Editing a nanobody against a Micromonospora DUF3168 protein

The target is a DUF3168 domain-containing protein from Micromonospora: MFTLVSPAVLDDWKRLAARVRDTLAEAGLPVATENEPDYFAGVTVDVDPGDDEAGGVFVLWRPHRRLGNAVAESVTEQRIDDPVLRHFGAIAEAMRQAAWSILDSAGFTVADPNTDYRPLQLQVLAGPPE

The starting binder is a nanobody, numbered sequentially along its chain: QVQLQESGGGLVQPGGSLRLSCAASGSTFSTNIVGWYRQVPGKERELVATIIGGDITNFADSARGRFTISRGNAKNTVYLQMNNLKPEDTAVYYCWSLDLRSSTSDTWGQGTQVTVSS

Computed backbone of the complex, before any changes:
């Protein structure tokens, strides 16, 4: 991270992220707390304080460690036809679509990230009026 | 089809550092998995590091603690930072990506030589 947004913008993004976490948790999804110290299977809401196209509020989903390990193992062994890889892809896309739909219905403005290095993630640009 | 181009290889003394870059051209990184592999002549390619999604990383035991993998601020770029290099790290390093969308396909870069020697 080279240049950071102002403290006011960062505070706004942190508050938006908290509202996103609350909304997804209310929908019944497992949601990591801010600054979760360990691997969390479920939804994480990430705030990137960068003052560039990487900055913003992002929603990502992480699989149960067992699935993540199986994917990593298949990649390590170059078993690109292993069904677990397509299974992971399908689950990740399903979870992305679910988060999108939940947040959209709650009045958040959701978009694809304005960068290609956050695959399968969502960006949240704004929340509903408080 | 995505084309991958590695850069940043070269000759370095033991204990030194190098940063390899993998840039996609012809399209954006639309894949969920990007990896670095290396190959010593006469041996099979072996995994060095992977990044799954935006931030889930995995490393071979030989690289753990010395190497890091990250997506760059620039679009379509992944880096491999290699520190405390050893002669056994000498190899051709390849960027690799796996597209998990409706049809599974992988792509390899052309490779960049890393040589760790006195």
């Amino acid at each position: 991270m080279f240049t950071l947004v102002s403290p006011a913008v960062l505070d706004d993004w942190k508050r938006l992220a908290a509202r996103v976490r609350d909304t997804l948790a209310e929908a019944g999804l497992p949601v990591a707390t801010e600054n979760e110290p360990d691997y969390f299977a479920g939804v994480t809401v990430d705030v990137d304080p960068g003052d560039d196209e990487a900055g913003g509020v992002f929603v990502l989903w992480r699989p149960h460690r067992r699935l993540g390990n199986a994917v990593a193992e298949s990649v390590t062994e170059q078993r690109i036809d292993d069904p677990v890889l397509r299974h992971f892809g399908a689950i990740a896309e399903a979870m992305r679509q679910a988060a999108w739909s939940i947040l959209d219905s709650a009045g958040f403005t959701v978009a694809d990230p304005n960068t290609d290095y956050r695959p399968l993630q969502l960006q949240v640009l704004a929340g509903p009026p408080e | 089809q995505v084309q991958l181009q590695e850069s940043g290889g070269g000759l370095v003394q033991p204990g030194g550092s190098l940063r390899l870059s993998c840039a996609a051209s012809g399209s954006t990184f639309s894949t969920n998995i990007v990896g670095w592999y290396r190959q010593v002549p006469g041996k099979e390619r072996e995994l060095v590091a992977t990044i799954i999604g935006g931030d889930i990383t995995n490393f071979a035991d030989s690289a753990r603690g010395r190497f890091t993998i990250s997506r760059g601020n620039a679009k379509n770029t992944v880096y491999l930072q290699m520190n405390n290099l050893k002669p056994e790290d000498t190899a051709v390093y390849y960027c690799w990506s796996l597209d998990l969308r409706s049809s599974t396909s992988d792509t390899w870069g052309q490779g960049t030589q890393v040589t760790v020697s006195s």

Every structure and every effect on binding here is predicted by computer, not measured.

Round 1. What happens with threonine in place of Leu100 and valine in place of Thr104, both in the binder's CDR3 loop?

Prediction: The modelled interface holds level, so the starting design remains the parent, the best design so far. Position 100 keeps target Leu85 but loses Phe88, while Val104 settles against target Ile80 and Arg86. Loss and gain may cancel.

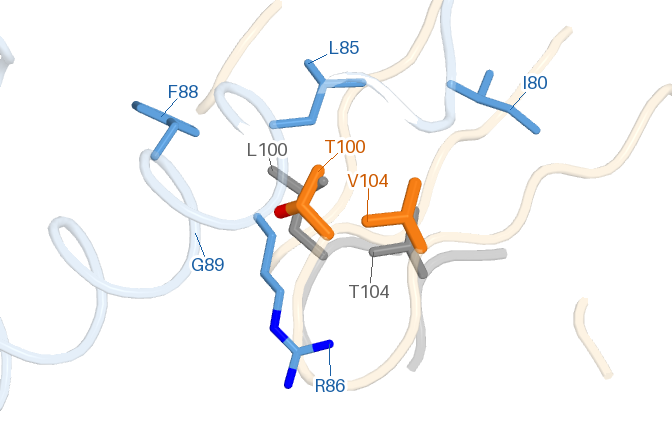
Threonine in place of Leu100 and valine in place of Thr104 (old side chains gray, new orange), with target Ile80, Leu85, Arg86 and Phe88 in blue. The close-ups each come from a single predicted structure, whose polar contacts are dashed; the description keeps to bonds found in a majority of the models.

Round 2. What about serine in place of Thr104 alone?

Prediction: The modelled interface is essentially unchanged, and the parent stays. Threonine only grazes target Ile80 and Arg86; serine hydrogen-bonds to target Asp81, with no evident benefit.

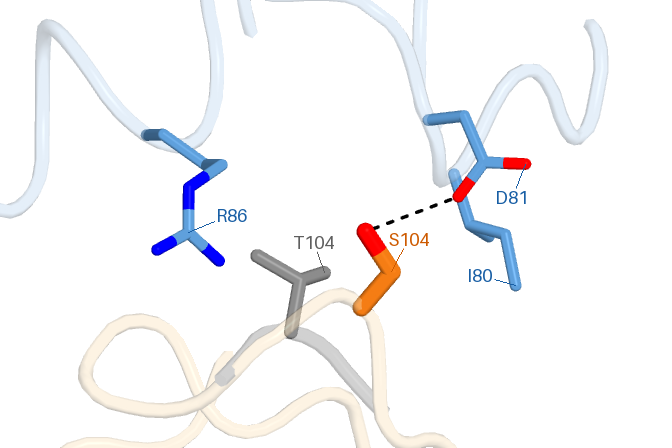
Serine in place of Thr104, with target Ile80, Asp81 and Arg86.

Round 3. How does alanine in place of Leu98, in CDR3, fare?

Prediction: The modelled interface deteriorates, and the edit is dropped. Leucine rests against target Ile80, a hydrophobic contact that alanine is probably too short to make. The variant cannot be placed reliably, so its contacts are unknown.

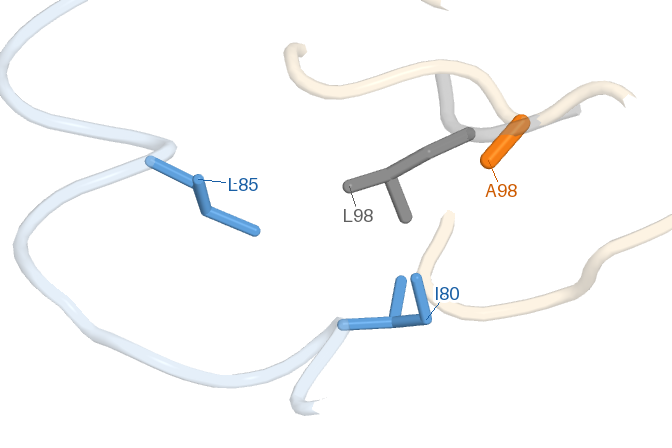
Alanine in place of Leu98, with target Ile80 and Leu85.

Round 4. What follows from asparagine in place of Asp55, in CDR2, and alanine in place of Thr104?

Prediction: The modelled interface holds steady, and neither edit is kept. Neutral asparagine gives up the salt bridge to target Arg62, while alanine stays as peripheral as threonine. The bridge seems dispensable, though a new backbone hydrogen bond from binder Asn76 to target Asp116 may compensate.

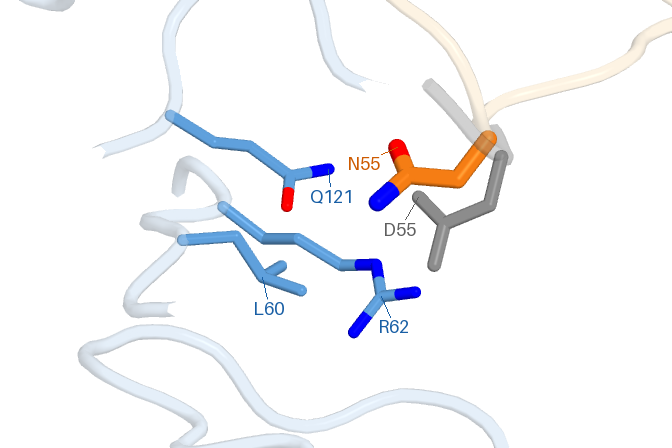
Asparagine in place of Asp55, with target Leu60, Arg62 and Gln121.

Round 5. What if CDR3 carries both alanine in place of Leu98 and aspartate in place of Ser102?

Prediction: The modelled interface deteriorates, leaving the parent as it is. No dependable binding arrangement emerges. Binder Ser102 has no consistent target partner, and shortening Leu98, as in round 3, could account for the decline.

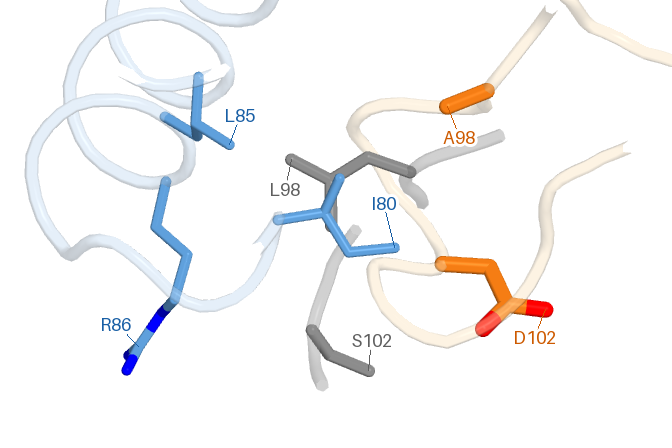
Alanine in place of Leu98 and aspartate in place of Ser102, with target Ile80, Leu85 and Arg86.

Round 6. How do phenylalanine in place of Trp96 and proline in place of Leu100, both in CDR3, work out?

Prediction: The modelled interface deteriorates sharply, and both are discarded. In the parent, tryptophan meets target Val75, and leucine meets target Leu85 and Phe88. A smaller ring could loosen the packing, or proline could distort the loop, but the variant's placement is uncertain.

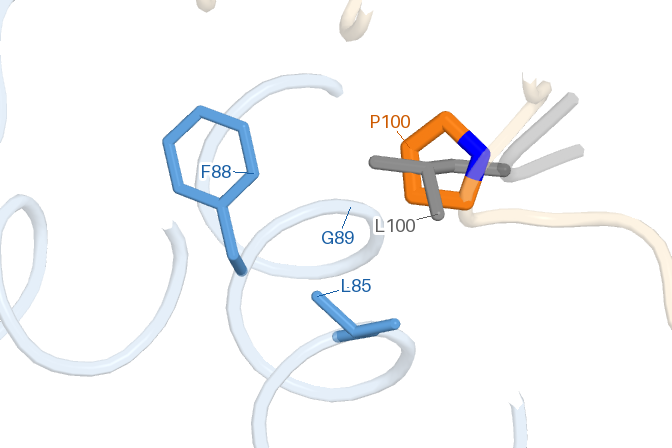
Proline in place of Leu100, with target Leu85, Phe88 and Gly89.

Round 7. What does tyrosine in place of Ile52 do in CDR2?

Prediction: Little changes in the modelled interface, and isoleucine stays. Either side chain lies against target Phe88, suggesting room for an aromatic ring. A new hydrogen bond between binder Asn58 and target Thr76 brings no clear gain.

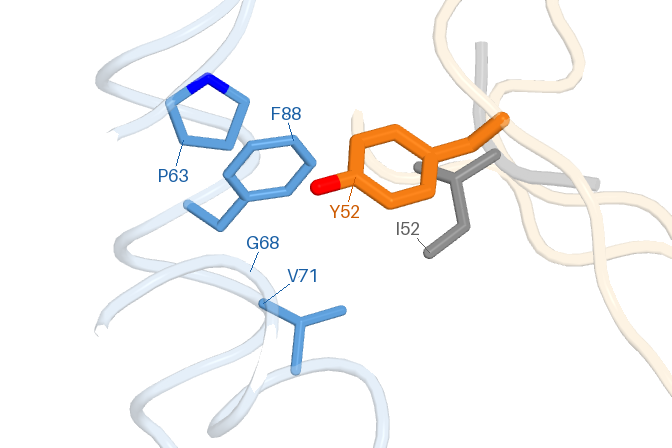
Tyrosine in place of Ile52, with target Pro63, Val71 and Phe88.

Round 8. What comes of arginine in place of Thr28, in CDR1, with glutamate in place of Leu98?

Prediction: The modelled interface deteriorates greatly, so the parent stands. Threonine contacts target Asp116, which might suit arginine, whereas glutamate would bring a charge beside hydrophobic target Ile80. That mismatch is a plausible cause, but the edits are not separated and the new contacts are unresolved.

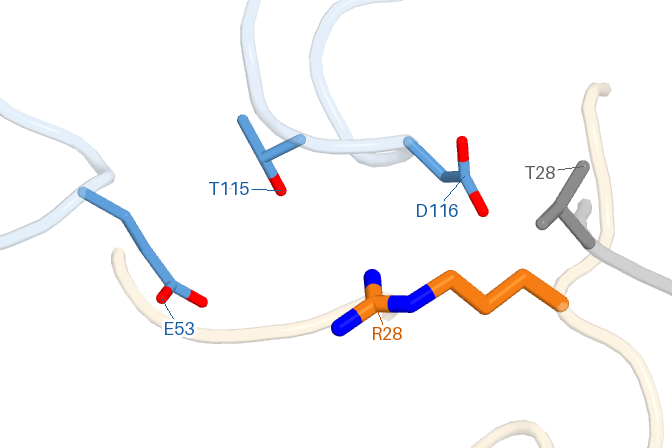
Arginine in place of Thr28, with target Glu53, Thr115 and Asp116.

Round 9. And isoleucine in place of Trp96?

Prediction: With this one edit, which is dropped, the modelled interface deteriorates severely. Tryptophan covers target Val75, while the variant finds no reliable fit. Being hydrophobic is apparently insufficient here; the broad indole ring may be needed.

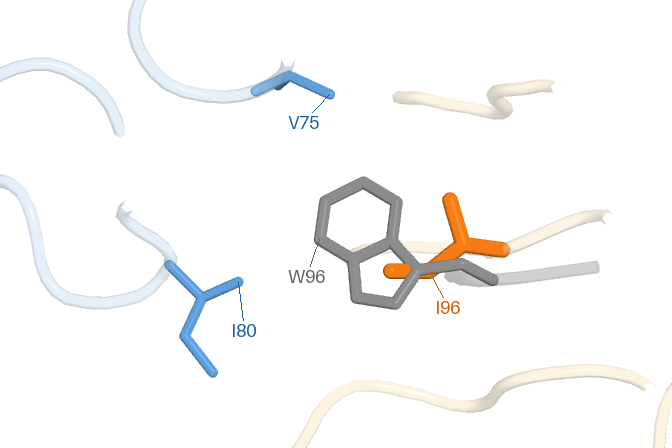
Isoleucine in place of Trp96, with target Val75 and Ile80.

Round 10. What is the effect of valine in place of Asn58, in CDR2?

Prediction: The modelled interface is about the same, and asparagine remains. Both residues sit against target Ala72, so this spot seems to tolerate a modest side chain, polar or not.

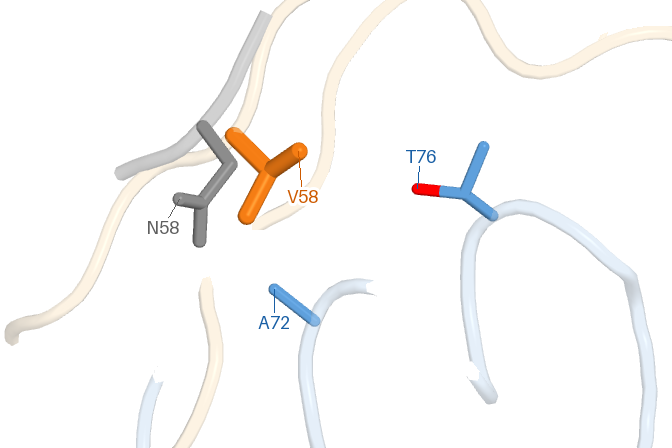
Valine in place of Asn58, with target Ala72 and Thr76.

Round 11. What about tyrosine in place of Thr31, in CDR1, and tryptophan in place of Asp106, in CDR3?

Prediction: The modelled interface deteriorates steeply, and neither is adopted. In the parent, threonine brushes target Pro119 and aspartate lies against target Ile80. Either large ring might crowd the site, though there is no trustworthy structure to show it.

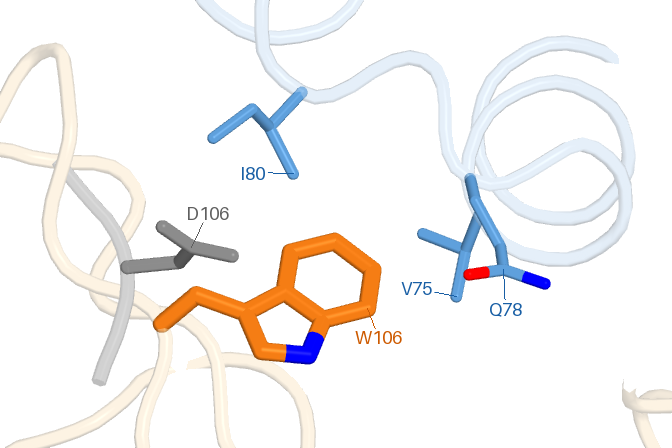
Tryptophan in place of Asp106, with target Val75, Gln78 and Ile80.

Round 12. How does the binder respond to aspartate in place of Thr31 and methionine in place of Leu100?

Prediction: Its modelled interface deteriorates, and the parent is retained. Position 31 still only skims target Pro119. Methionine keeps target Phe88 but loses Leu85, and binder Trp108 parts from target Gln78. The lost packing may matter, as may the added charge.

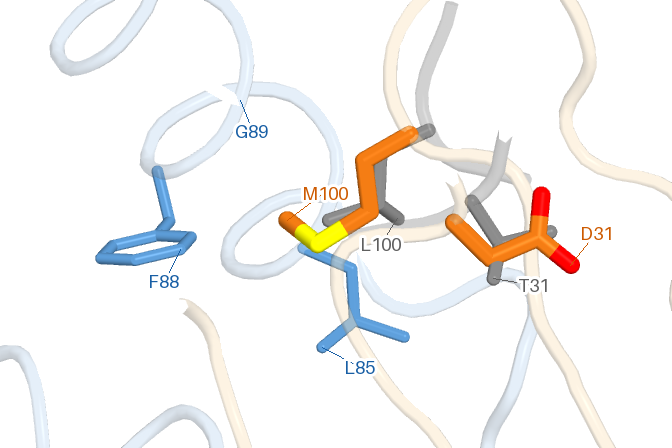
Methionine in place of Leu100 and aspartate in place of Thr31, with target Leu85 and Phe88.

Round 13. What happens with asparagine in place of Asp106?

Prediction: The modelled interface deteriorates drastically, so aspartate stays. The variant has no dependable placement. Since the two side chains are similar in size, the charge probably matters, although aspartate's contact with target Ile80 does not explain why.

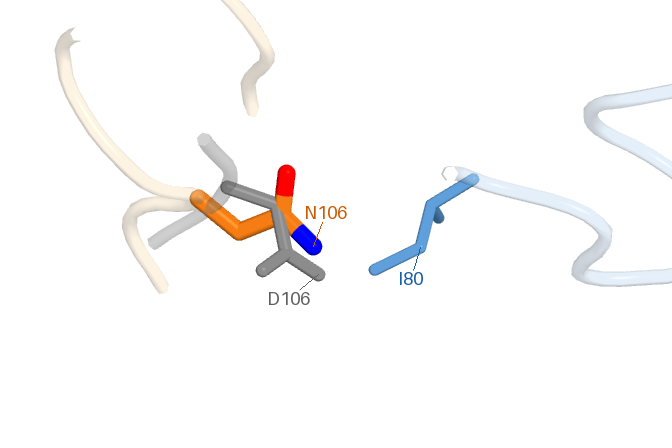
Asparagine in place of Asp106, with target Ile80.

Round 14. What results from leucine in place of Gly53, in CDR2, and serine in place of Thr104?

Prediction: The modelled interface improves, and this design becomes the parent. Glycine hardly reaches target Pro119, whereas leucine nestles against both Pro119 and Phe88. Serine just grazes target Ile80 and made little difference alone in round 2, so leucine probably supplies the gain by filling a hydrophobic gap.

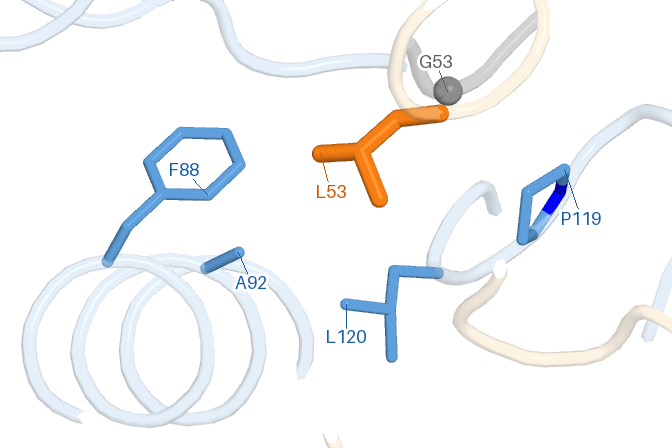
Leucine in place of Gly53, with target Phe88, Ala92, Pro119 and Leu120.

Round 15. What does threonine in place of Leu100 do on this parent?

Prediction: The modelled interface improves, and the edit is carried forward. Threonine keeps target Leu85 and releases Phe88. Elsewhere, binder Leu53 reaches target Trp61, and binder Thr31 gains a backbone hydrogen bond to target Tyr117. The same edit brought no gain in round 1, alongside Val104 and Gly53. Perhaps, with Leu53 now covering target Phe88, a smaller residue lets the binder settle better.

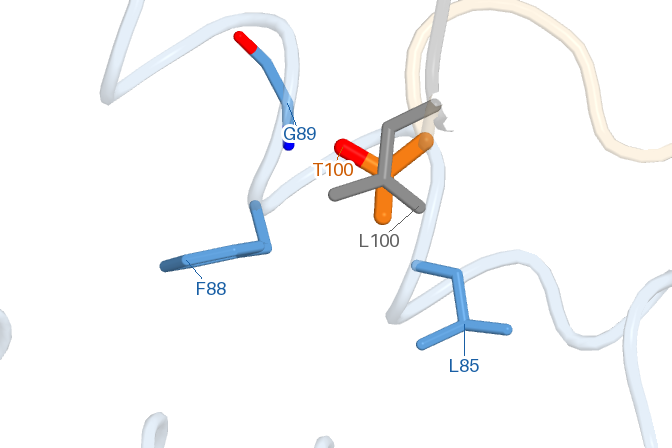
Threonine in place of Leu100, with target Leu85, Phe88 and Gly89.

Round 16. How do methionine in place of Thr31 and leucine in place of Ile52 fare?

Prediction: The modelled interface deteriorates sharply, and both are rejected. Methionine touches target Tyr117 without the backbone hydrogen bond. Position 52 keeps target Phe88 but trades Ala72 for Val71, and binder Leu53 loses target Trp61. The loops seem to shift unfavorably despite new contacts between binder Ala24 and target Tyr117; either edit could be responsible.

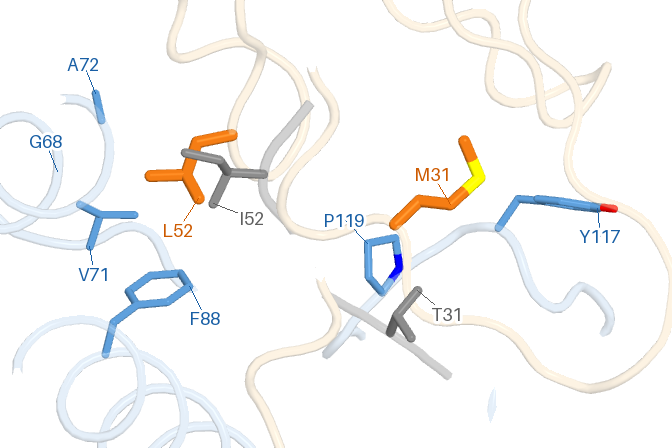
Leucine in place of Ile52 and methionine in place of Thr31, with target Val71, Ala72, Phe88 and Tyr117.

The best design comes from round 15, with leucine in place of Gly53, threonine in place of Leu100 and serine in place of Thr104. Its modelled interface is confidently predicted and greatly improved over the start: QVQLQESGGGLVQPGGSLRLSCAASGSTFSTNIVGWYRQVPGKERELVATIILGDITNFADSARGRFTISRGNAKNTVYLQMNNLKPEDTAVYYCWSLDTRSSSSDTWGQGTQVTVSS

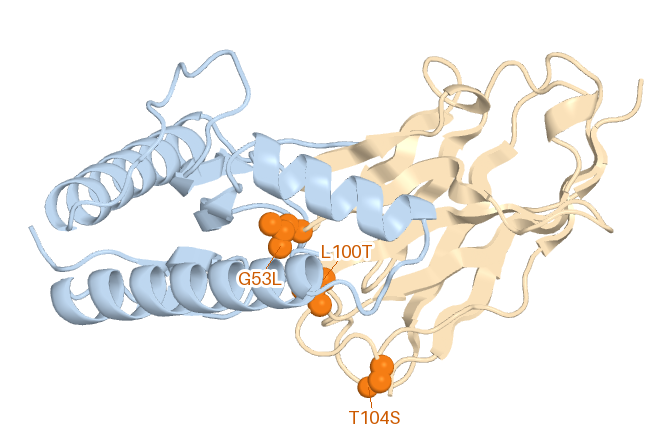
The final complex, with the target pale blue, the binder pale orange and the changed side chains as orange spheres.

Against this target, the predictions favor a binder that covers target Val75, Gln78 and Ile80 with tryptophan at 96, leucine at 98 and aspartate at 106, supported by its untested framework residues Tyr37 and Trp108. They also favor a hydrophobic leucine at 53, reaching target Trp61, Phe88 and Leu120, and, alongside it, a small threonine at 100 against target Leu85.

Binder positions 55, 58 and 104 appear tolerant of the edits tried, and position 52 accepts tyrosine on the starting design. The predictions argue against shrinking binder Trp96 or Leu98, or neutralizing Asp106. With less certainty, because these edits came in pairs, they also disfavor a negative charge at 98, proline or methionine at 100, leucine at 52, and replacing binder Thr31, which forms a backbone hydrogen bond with target Tyr117.